# Substitutions in a minibinder against acyl carrier protein phosphodiesterase

The target is acyl carrier protein phosphodiesterase, which removes the phosphopantetheine arm from acyl carrier protein.

Target sequence: MNYLAHFHLAAVVADTVDHSRDEMLVGALLGDFVKGPLKGEWAEGLEAGIALHRRIDALTDTHPEVIALLEQLPADYRRYGGIMLDVCFDYCLTHQWGNFCSESLPDFTGQVYAVLADAEEHLPFKAKQQAQRLRQYDVLGSMHHWQTVTNMLARIGQRLRRENPLADSAEVLADYLPAIELHFLRLYPELMGSLRRG

The site combines helical stretches, bearing both nonpolar and charged side chains, with an arginine-bearing loop. The binder has 77 residues and meets the site with two helices and adjoining loops.

Starting binder: MRKSWSDLTDEELEFLLALNDLRNRFDDIVDEYADGDDEDDDEYYIYRLLDVLADSLHEAVTQVYQEIYEEAFRRKQ

This is the structural model for those sequences.
């Protein structure tokens, strides 16, 4: 899953656990930046959010709906299909937002940005930079534009150290977008339900 | 009928998640050698070998997932 989905799912789980919603949301960001075993170095709610972020990605990457989509992609892209689909799923989520969240997208993203800003002084440097960029450009809200998907995949491809096809992958994804949305609508409710049960 | 995580035993699901972690950690190792601007031919050569293995690992892990979900589907019938 990508940024918007991780924040949304963290908020969904926060309603069912004895941890701060704010810490769960900060942990949803930290999951991309904190490496290695969780040893109690972070507050309990932050470590719960980091653990949840990791579980969301593992469950998504192993789901039959995602595996079926990867098989439909051209062979040259399949190894990177998880990255491609994660970004594309945020696009799908924005277009289906009212089905999955009672808060408007601007209200939800505004809450996330405020929580990250309040936690900013305690974030690792790279996480702080990312939190600032998300707010400055409204990256979460802008995911409803296909150009944002294109720009994000190109930027991810530039940051990977290995050679990869991500710079033009949004053009490939566009051919599969109806199938991706159909698979997302099957995957995302099951993911939400699984995470609420533990 | 659709295939789902709920069709898996706890042990099957834990196994899939462990394979996913292995695959992702292997990609991290490949990235450590993927310094394409280095003039060290040996390091670039090792990167090329690791990249071939990473492709094979991704395909093998995907096939294992398909086999486990097919077995889980057969149990439902």
């Amino acid at each position: 899953m990508n940024y918007l989905a991780h924040f949304h799912l963290a908020a969904v789980v926060a309603d069912t656990v004895d941890h701060s919603r704010d810490e769960m949301l900060v942990g949803a960001l930290l999951g991309d930046f904190v490496k290695g075993p969780l040893k109690g170095e972070w507050a309990e709610g932050l470590e719960a959010g980091i653990a949840l972020h990791r579980r969301i990605d593992a469950l998504t990457d192993t789901h039959p709906e995602v595996i079926a989509l990867l098989e439909q992609l051209p062979a040259d892209y399949r190894r990177y299909g998880g990255i491609m689909l994660d970004v594309c799923f945020d696009y799908c989520l924005t277009h289906q937002w009212g089905n999955f969240c009672s808060e408007s997208l601007p209200d939800f993203t505004g809450q996330v940005y405020a929580v990250l800003a309040d936690a900013e002084e305690h974030l690792p440097f790279k996480a702080k930079q990312q939190a600032q960029r998300l707010r400055q450009y409204d990256v979460l809200g802008s995911m409803h534009h296909w150009q944002t998907v294109t720009n994000m995949l190109a930027r991810i491809g530039q940051r990977l150290r290995r050679e990869n096809p991500l710079a033009d992958s949004a053009e490939v994804l566009a051919d599969y977008l109806p199938a991706i949305e159909l698979h997302f609508l099957r995957l995302y409710p099951e993911l939400m339900g699984s995470l609420r049960r533990g | 009928m659709r295939k789902s995580w709920s069709d898996l035993t706890d042990e099957e699901l834990e196994f899939l998640l462990a394979l996913n972690d292995l695959r992702n950690r292997f990609d991290d190792i490949v990235d450590e050698y993927a310094d394409g601007d280095d003039e060290d031919d040996d390091e670039y050569y090792i990167y090329r070998l690791l990249d071939v293995l990473a492709d094979s690992l991704h395909e093998a892990v995907t096939q294992v997932y398909q086999e486990i979900y097919e077995e889980a589907f057969r149990r439902k019938q």

Every outcome here is a prediction drawn from computed target–binder structures, and nothing is measured. Each mutant is built on and compared with the current lead, the best design so far.

## Aspartate 31 to glycine

The binder's Asp31 forms a salt bridge with target Arg162. With glycine there, predicted binding is reduced. Gly31 makes no lasting contact, and although binder Asp51 picks up Arg162, that apparently fails to compensate. Glycine may also loosen the first helix. Asp31 stays.

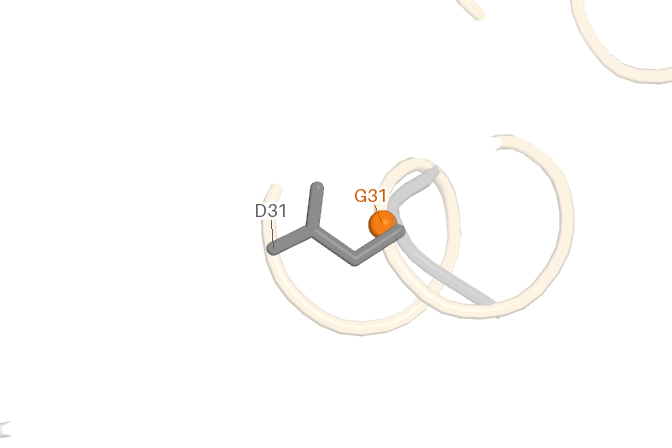
Aspartate 31 to glycine, with the old binder overlaid on the new pose: old side chains are gray, new ones orange and target residues blue, though none is near enough to appear here. In every panel, a dashed line is a polar contact in that particular model; the text goes by what most predictions agree on, which may be fewer bonds.

## Asparagine 24 to tyrosine, aspartate 27 to leucine, aspartate 55 to arginine, tyrosine 69 to phenylalanine

Binder Asn24 has no stable partner, Asp27 and Asp55 pair with target Arg79, and Tyr69 hydrogen-bonds to the target's Thr62 backbone while resting on Pro64 and Ile67. Computed binding goes down sharply, and the mutant, which cannot be placed reliably, is dropped. Removing two acids and adding a positive charge near Arg79 is a plausible cause, though no substitution is isolated.

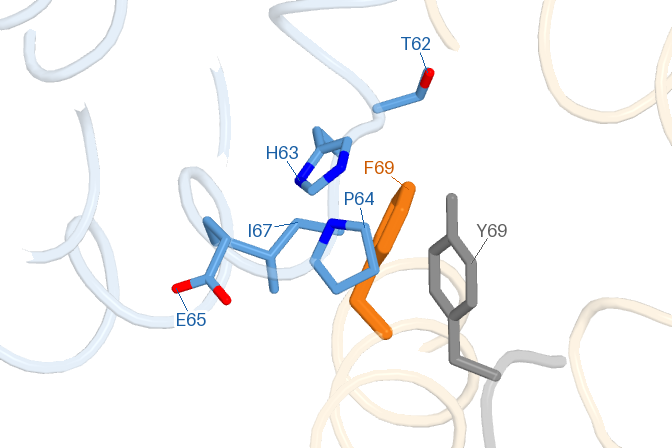
Tyrosine 69 to phenylalanine, overlaid on the earlier pose near target Thr62, Pro64 and Ile67.

## Alanine 34 to tyrosine

Ala34, ending the binder's first helix, lies against target Arg161 and Arg162. Tyrosine leaves predicted binding essentially unchanged. Tyr34 touches Arg161 and hydrogen-bonds to it through its own backbone, but loses Arg162, which looks like an even trade. Alanine stays.

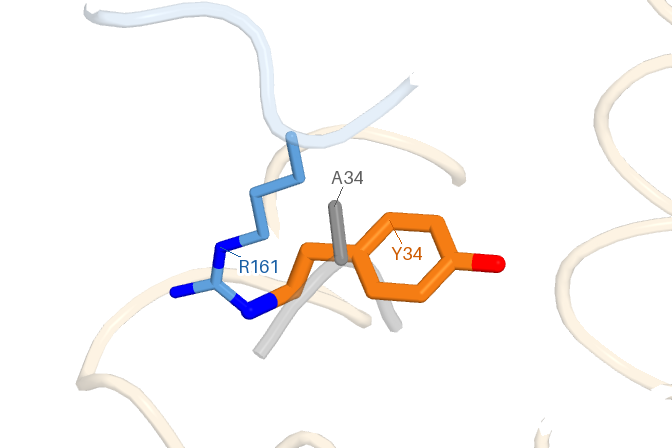
Alanine 34 to tyrosine beside target Arg161, with the old binder overlaid on the new pose.

## Asparagine 20 to leucine, aspartate 31 to asparagine, aspartate 35 to glutamate, aspartate 55 to valine

Binder Asn20 touches target Thr62, while Asp31, Asp35 and Asp55 bridge to target Arg162, Arg161 and Arg79, respectively. Predicted binding is greatly reduced, and the current lead stands. No trustworthy complex emerges. Losing two arginine-facing charges may contribute, but the individual effects cannot be separated.

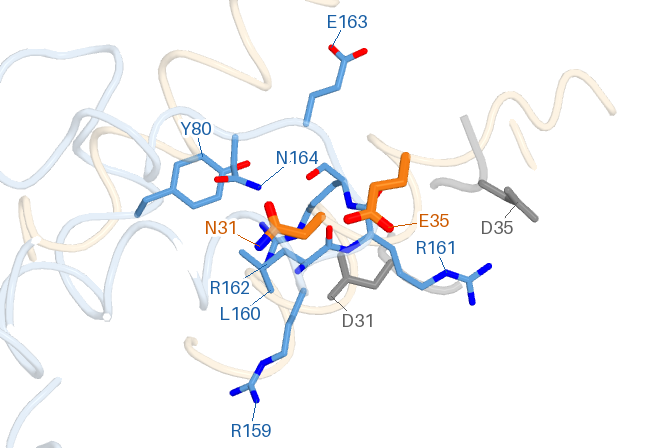
Aspartate 31 to asparagine and aspartate 35 to glutamate, overlaid on the earlier pose near target Arg161 and Arg162.

## Lysine 3 to tryptophan

Lys3, in the binder's N-terminal loop, leans on target Pro64. Computed binding goes down with tryptophan, so lysine stays. Trp3 still reaches Pro64, but binder Trp5 loses its hydrogen bond to the target's Leu59 backbone, and binder Tyr69 leaves target Ile67. The bulky ring may be displacing its neighbors.

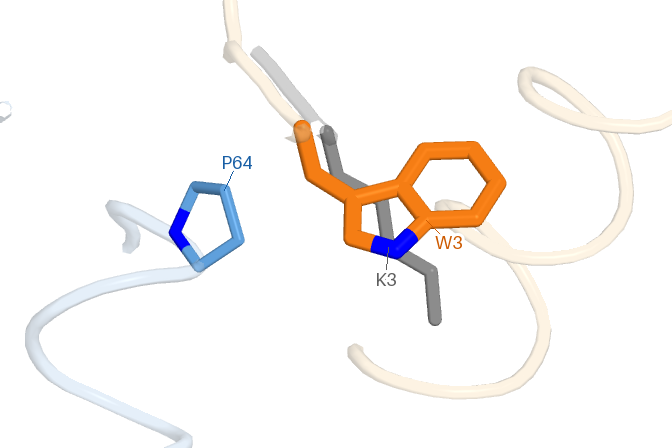
Lysine 3 to tryptophan beside target Pro64.

## Leucine 16 to isoleucine, aspartate 27 to phenylalanine, tyrosine 65 to histidine, tyrosine 69 to arginine

Binder Leu16, Tyr65 and Tyr69 all contact target Thr62, the tyrosines also cover Ile67, and binder Asp27 pairs with target Arg79. The mutant suffers a large drop in predicted binding and is discarded. Its placement is uncertain, but it may disturb nonpolar packing and charge pairing at once.

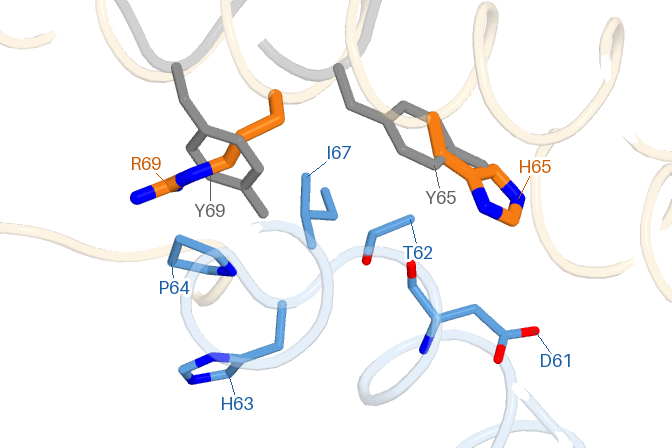
Tyrosine 69 to arginine and tyrosine 65 to histidine near target Thr62, Pro64 and Ile67.

## Glutamate 32 to arginine

Binder Glu32 only grazes target Arg161. After the charge reversal, computed binding is about the same. Arg32 finds no steady partner, suggesting that this position is too peripheral for its charge to matter much. Glutamate is retained.

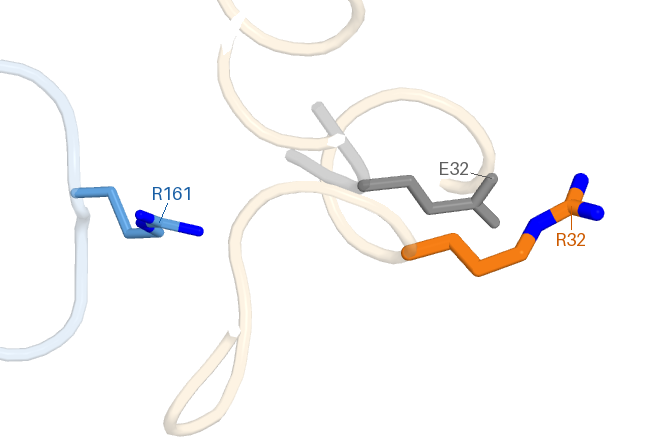
Glutamate 32 to arginine near target Arg161.

## Glutamate 32 to valine, aspartate 51 to arginine

Binder Glu32 has just that marginal contact, whereas Asp51, on the second helix, forms a salt bridge with target Arg79. Predicted binding is severely reduced, with no dependable pose, and neither substitution is kept. Since position 32 tolerates arginine, repulsion between Arg51 and the target's arginines is the likelier cause, though valine is untested alone.

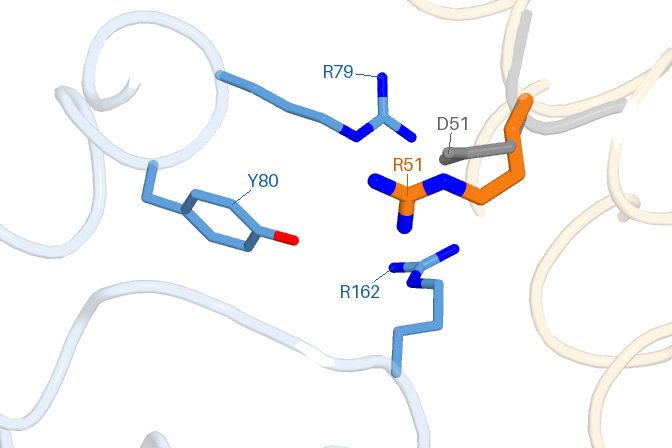
Aspartate 51 to arginine near target Arg79, Tyr80 and Arg162.

## Histidine 58 to phenylalanine, tyrosine 65 to alanine

On the binder's second helix, His58 rests on target Arg79, and Tyr65 on target Thr62 and Ile67. Computed binding goes up greatly, making this mutant the current lead.

Phe58 lies against both Arg78 and Arg79 of the target, while Ala65 scarcely reaches the tyrosine's partners. New hydrogen bonds join binder Asn20 to target Asp61, and binder Asp31 to the target's Arg161 backbone. A phenyl ring may suit the arginines' long side chains, and removing tyrosine's bulk may let the helices settle. Either could be responsible.

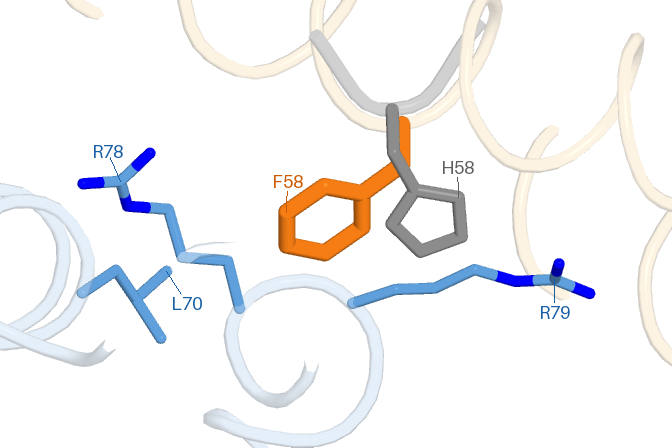
Histidine 58 to phenylalanine near target Leu70, Arg78 and Arg79.

## Alanine 65 to aspartate

The binder's new Ala65 lightly brushes target Thr62 and Ile67. Aspartate sends predicted binding steeply down, leaving no credible docked arrangement. A carboxylate is probably costly to strip of water beside nonpolar Ile67, and target Asp61 may repel it. Alanine stays.

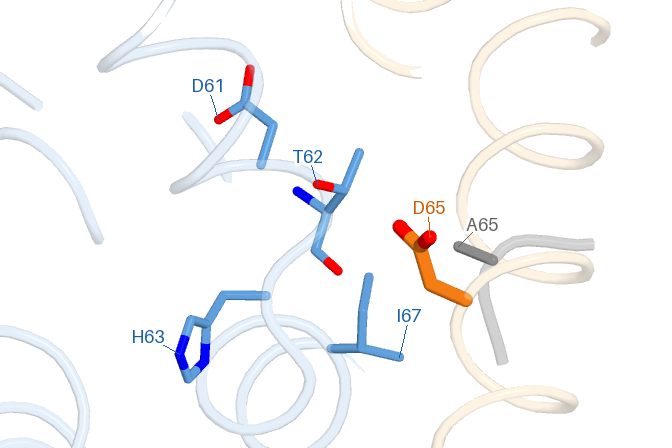
Alanine 65 to aspartate near target Asp61, Thr62 and Ile67.

## Leucine 17 to phenylalanine

Leu17, on the binder's first helix, touches target Ala58. Predicted binding is improved with phenylalanine, which joins the current lead. The ring covers target Leu59 as well as Ala58. That broader nonpolar contact seems to outweigh a lost salt bridge between binder Asp35 and target Arg161.

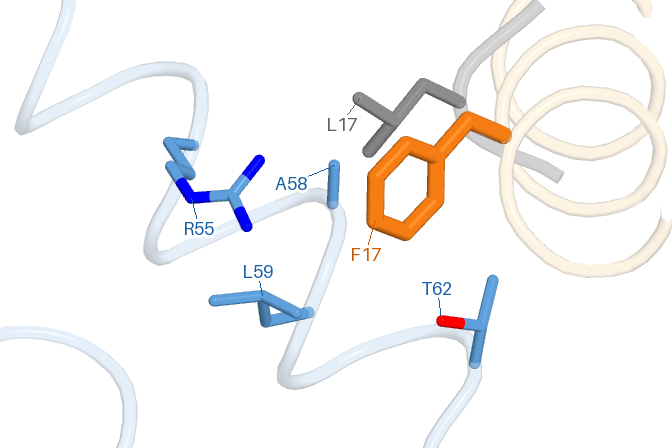
Leucine 17 to phenylalanine near target Ala58 and Leu59.

## Tryptophan 5 to methionine, phenylalanine 26 to methionine, threonine 62 to leucine, alanine 65 to methionine

Binder Trp5 spreads over target Leu59, His63, Leu187, Glu190, Leu191 and Ser194. Binder Phe26 makes no lasting contact, and the binder's own Thr62 and Ala65 just skim target Ile67. Computed binding goes up, and all four substitutions carry forward.

Met5 keeps Leu59 and His63, with a backbone hydrogen bond to Glu190. Leu62 fits against target Ile67, Leu70 and Arg78, and Met65 against target Thr62 and Ile67. Binder Asp27 also gains a salt bridge with target Arg162. Fuller nonpolar coverage around Ile67 could explain the gain, but the credit belongs to the set.

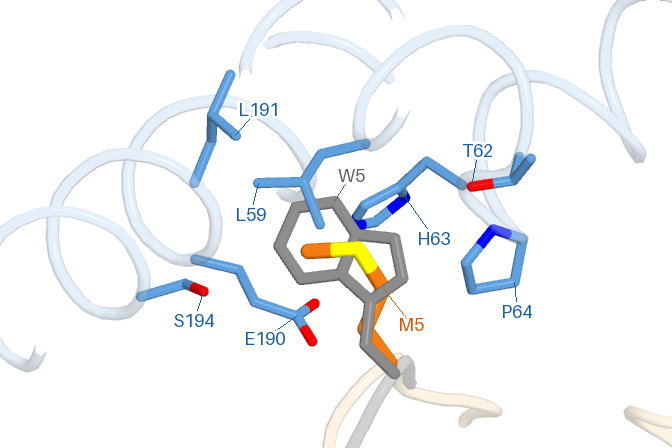
Tryptophan 5 to methionine near target Leu59, His63 and Glu190.

## Aspartate 55 to asparagine

Binder Asp55 forms a salt bridge with target Arg79. With the neutral amide, predicted binding is effectively unchanged. Asn55 still lies against Arg79, and binder Asp27 and Asp51 probably supply enough negative charge. The current lead keeps aspartate.

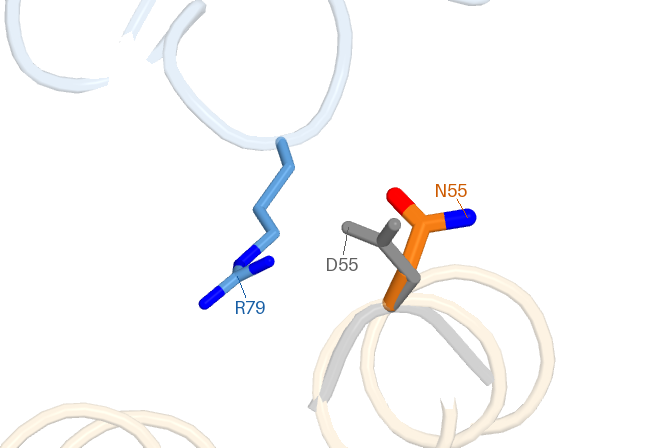
Aspartate 55 to asparagine beside target Arg79.

## Alanine 34 to glutamine, alanine 54 to aspartate

Binder Ala34 contacts target Arg161 and Arg162, and Ala54 sits at the edge of target Arg79. Computed binding goes down, so both alanines stay.

Gln34 hydrogen-bonds to the target's Arg159 backbone, and Asp54 bridges Arg79 and Arg162. However, binder Asn20 and Arg23 lose their hydrogen bonds to target Asp61. The added contacts may pull the binder into a poorer overall fit.

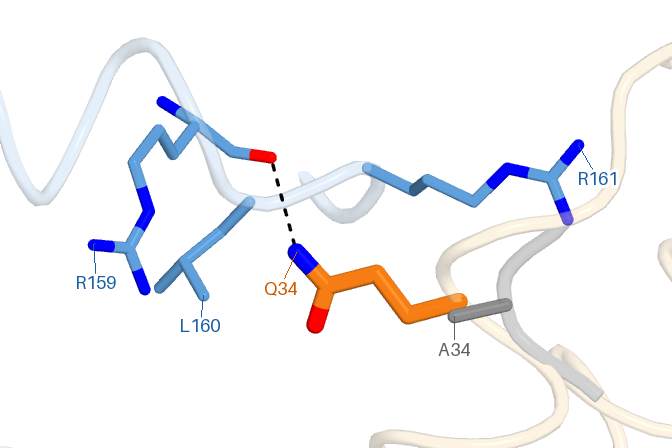
Alanine 34 to glutamine near target Arg159, Leu160 and Arg161, with the old binder overlaid on the new pose.

## Leucine 13 to alanine

Binder Leu13 makes only glancing contact with target Thr62. Predicted binding holds roughly level with alanine. Ala13 has no steady partner, and target Thr62 gains binder Phe17 while losing Met65, so the shifts may cancel. Leucine is retained.

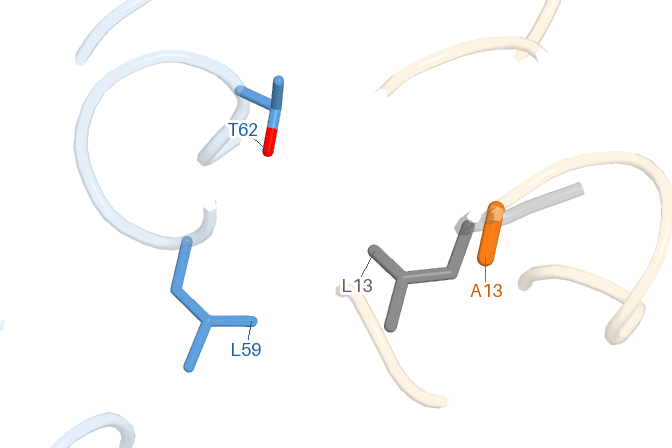
Leucine 13 to alanine near target Leu59 and Thr62.

## Phenylalanine 17 to tyrosine, alanine 34 to valine, alanine 54 to glycine, phenylalanine 58 to tyrosine

Binder Phe17 covers target Ala58 and Leu59, and Ala34 meets target Arg161 and Arg162. Binder Ala54 grazes target Arg79, which Phe58 contacts along with Arg78. Predicted binding is strongly reduced, and the mutant is set aside.

Tyr17 trades Leu59 for target Thr62, Val34 loses Arg162, Tyr58 loses Arg78, and binder Asn20 releases target Asp61. The added hydroxyls may fit poorly, and glycine may weaken the second helix, but the blame cannot be divided.

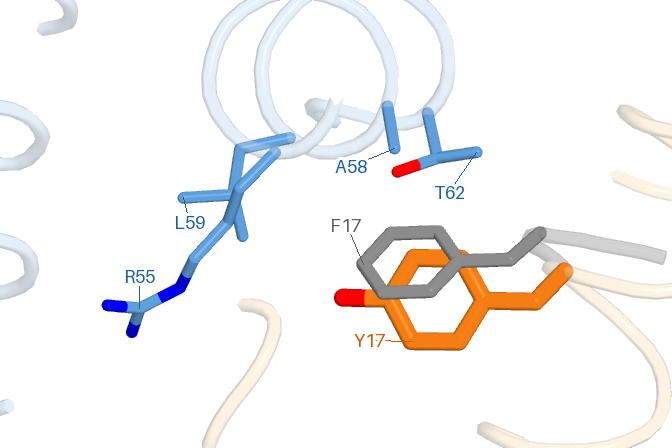
Phenylalanine 17 to tyrosine near target Ala58, Leu59 and Thr62.

## Methionine 5 to leucine, phenylalanine 17 to leucine, phenylalanine 58 to histidine, leucine 62 to glutamine

In the binder, Met5 touches target Leu59 and His63, Phe17 target Ala58 and Leu59, Phe58 target Arg78 and Arg79, and Leu62 target Ile67, Leu70 and Arg78. Computed binding is about the same, and the current lead remains.

Leu5 shifts to target His63 and Pro64, while Leu17 and His58 keep only Ala58 and Arg79, respectively. Gln62 hydrogen-bonds to target Glu71 and the Ile67 backbone. Those bonds may offset the lost packing, though the contacts do not fully explain why undoing earlier changes costs so little.

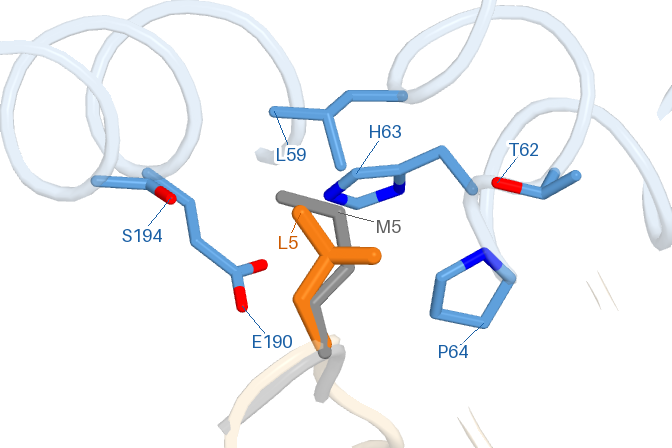
Methionine 5 to leucine near target Leu59, His63 and Pro64.

## Leucine 13 to tryptophan, leucine 16 to glutamine, asparagine 24 to phenylalanine, tyrosine 69 to histidine

Binder Leu13 and Asn24 brush target Thr62 and Asp61, respectively. Binder Leu16 rests on that threonine, and Tyr69 bonds to its backbone while covering target Pro64 and Ile67. Predicted binding falls heavily, and nothing is kept. Without a reliable pose, crowding and lost packing around target Thr62 are only possible explanations.

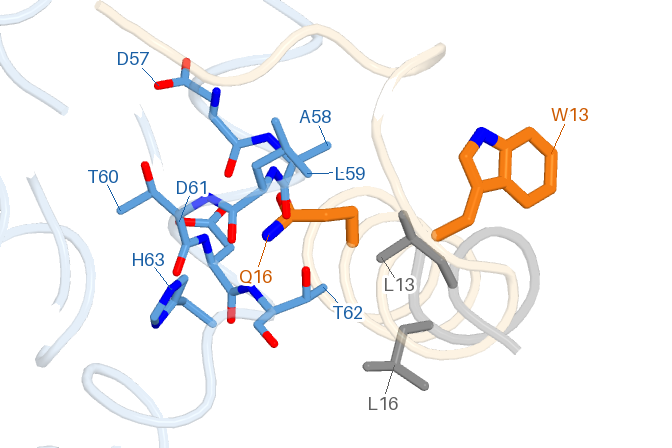
Leucine 13 to tryptophan and leucine 16 to glutamine, overlaid on the earlier pose near target Leu59, Asp61 and Thr62.

## What this target wants from a binder

The best design overall carries Met5, Phe17, Met26, Phe58, Leu62 and Met65, and its predicted binding is greatly improved over the start.

Final binder: MRKSMSDLTDEELEFLFALNDLRNRMDDIVDEYADGDDEDDDEYYIYRLLDVLADSLFEAVLQVMQEIYEEAFRRKQ

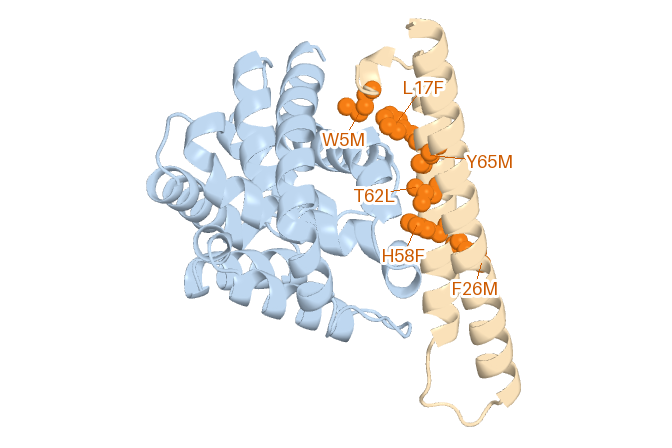
The final complex, with the target pale blue, the binder pale orange and side chains that differ from the start as orange spheres.

The predictions favor acidic side chains facing target Arg79 and Arg162, supplied by binder Asp27, Asp31 and Asp51. Of these, only Asp31 is tested alone. The charge at binder position 55 appears dispensable by itself, and positions 13 and 32 tolerate the single substitutions tried.

Along the target's helices, they favor nonpolar binder residues: Phe17 over Ala58 and Leu59, Phe58 against Arg78 and Arg79, and Leu62 and Met65 around Ile67. Phe17 has the only isolated gain, and glutamine may be an alternative at 62. The modeled interface also holds binder Met5 against target Leu59 and His63, with hydrogen bonds from binder Asn20 and Arg23 to target Asp61, and from binder Tyr69 to target Thr62.

On the binder, the predictions argue against aspartate at 65, glycine at 31 and tryptophan at 3. Less directly, they discourage arginines facing target Arg79, and new contacts gained at the expense of the hydrogen bonds to target Asp61.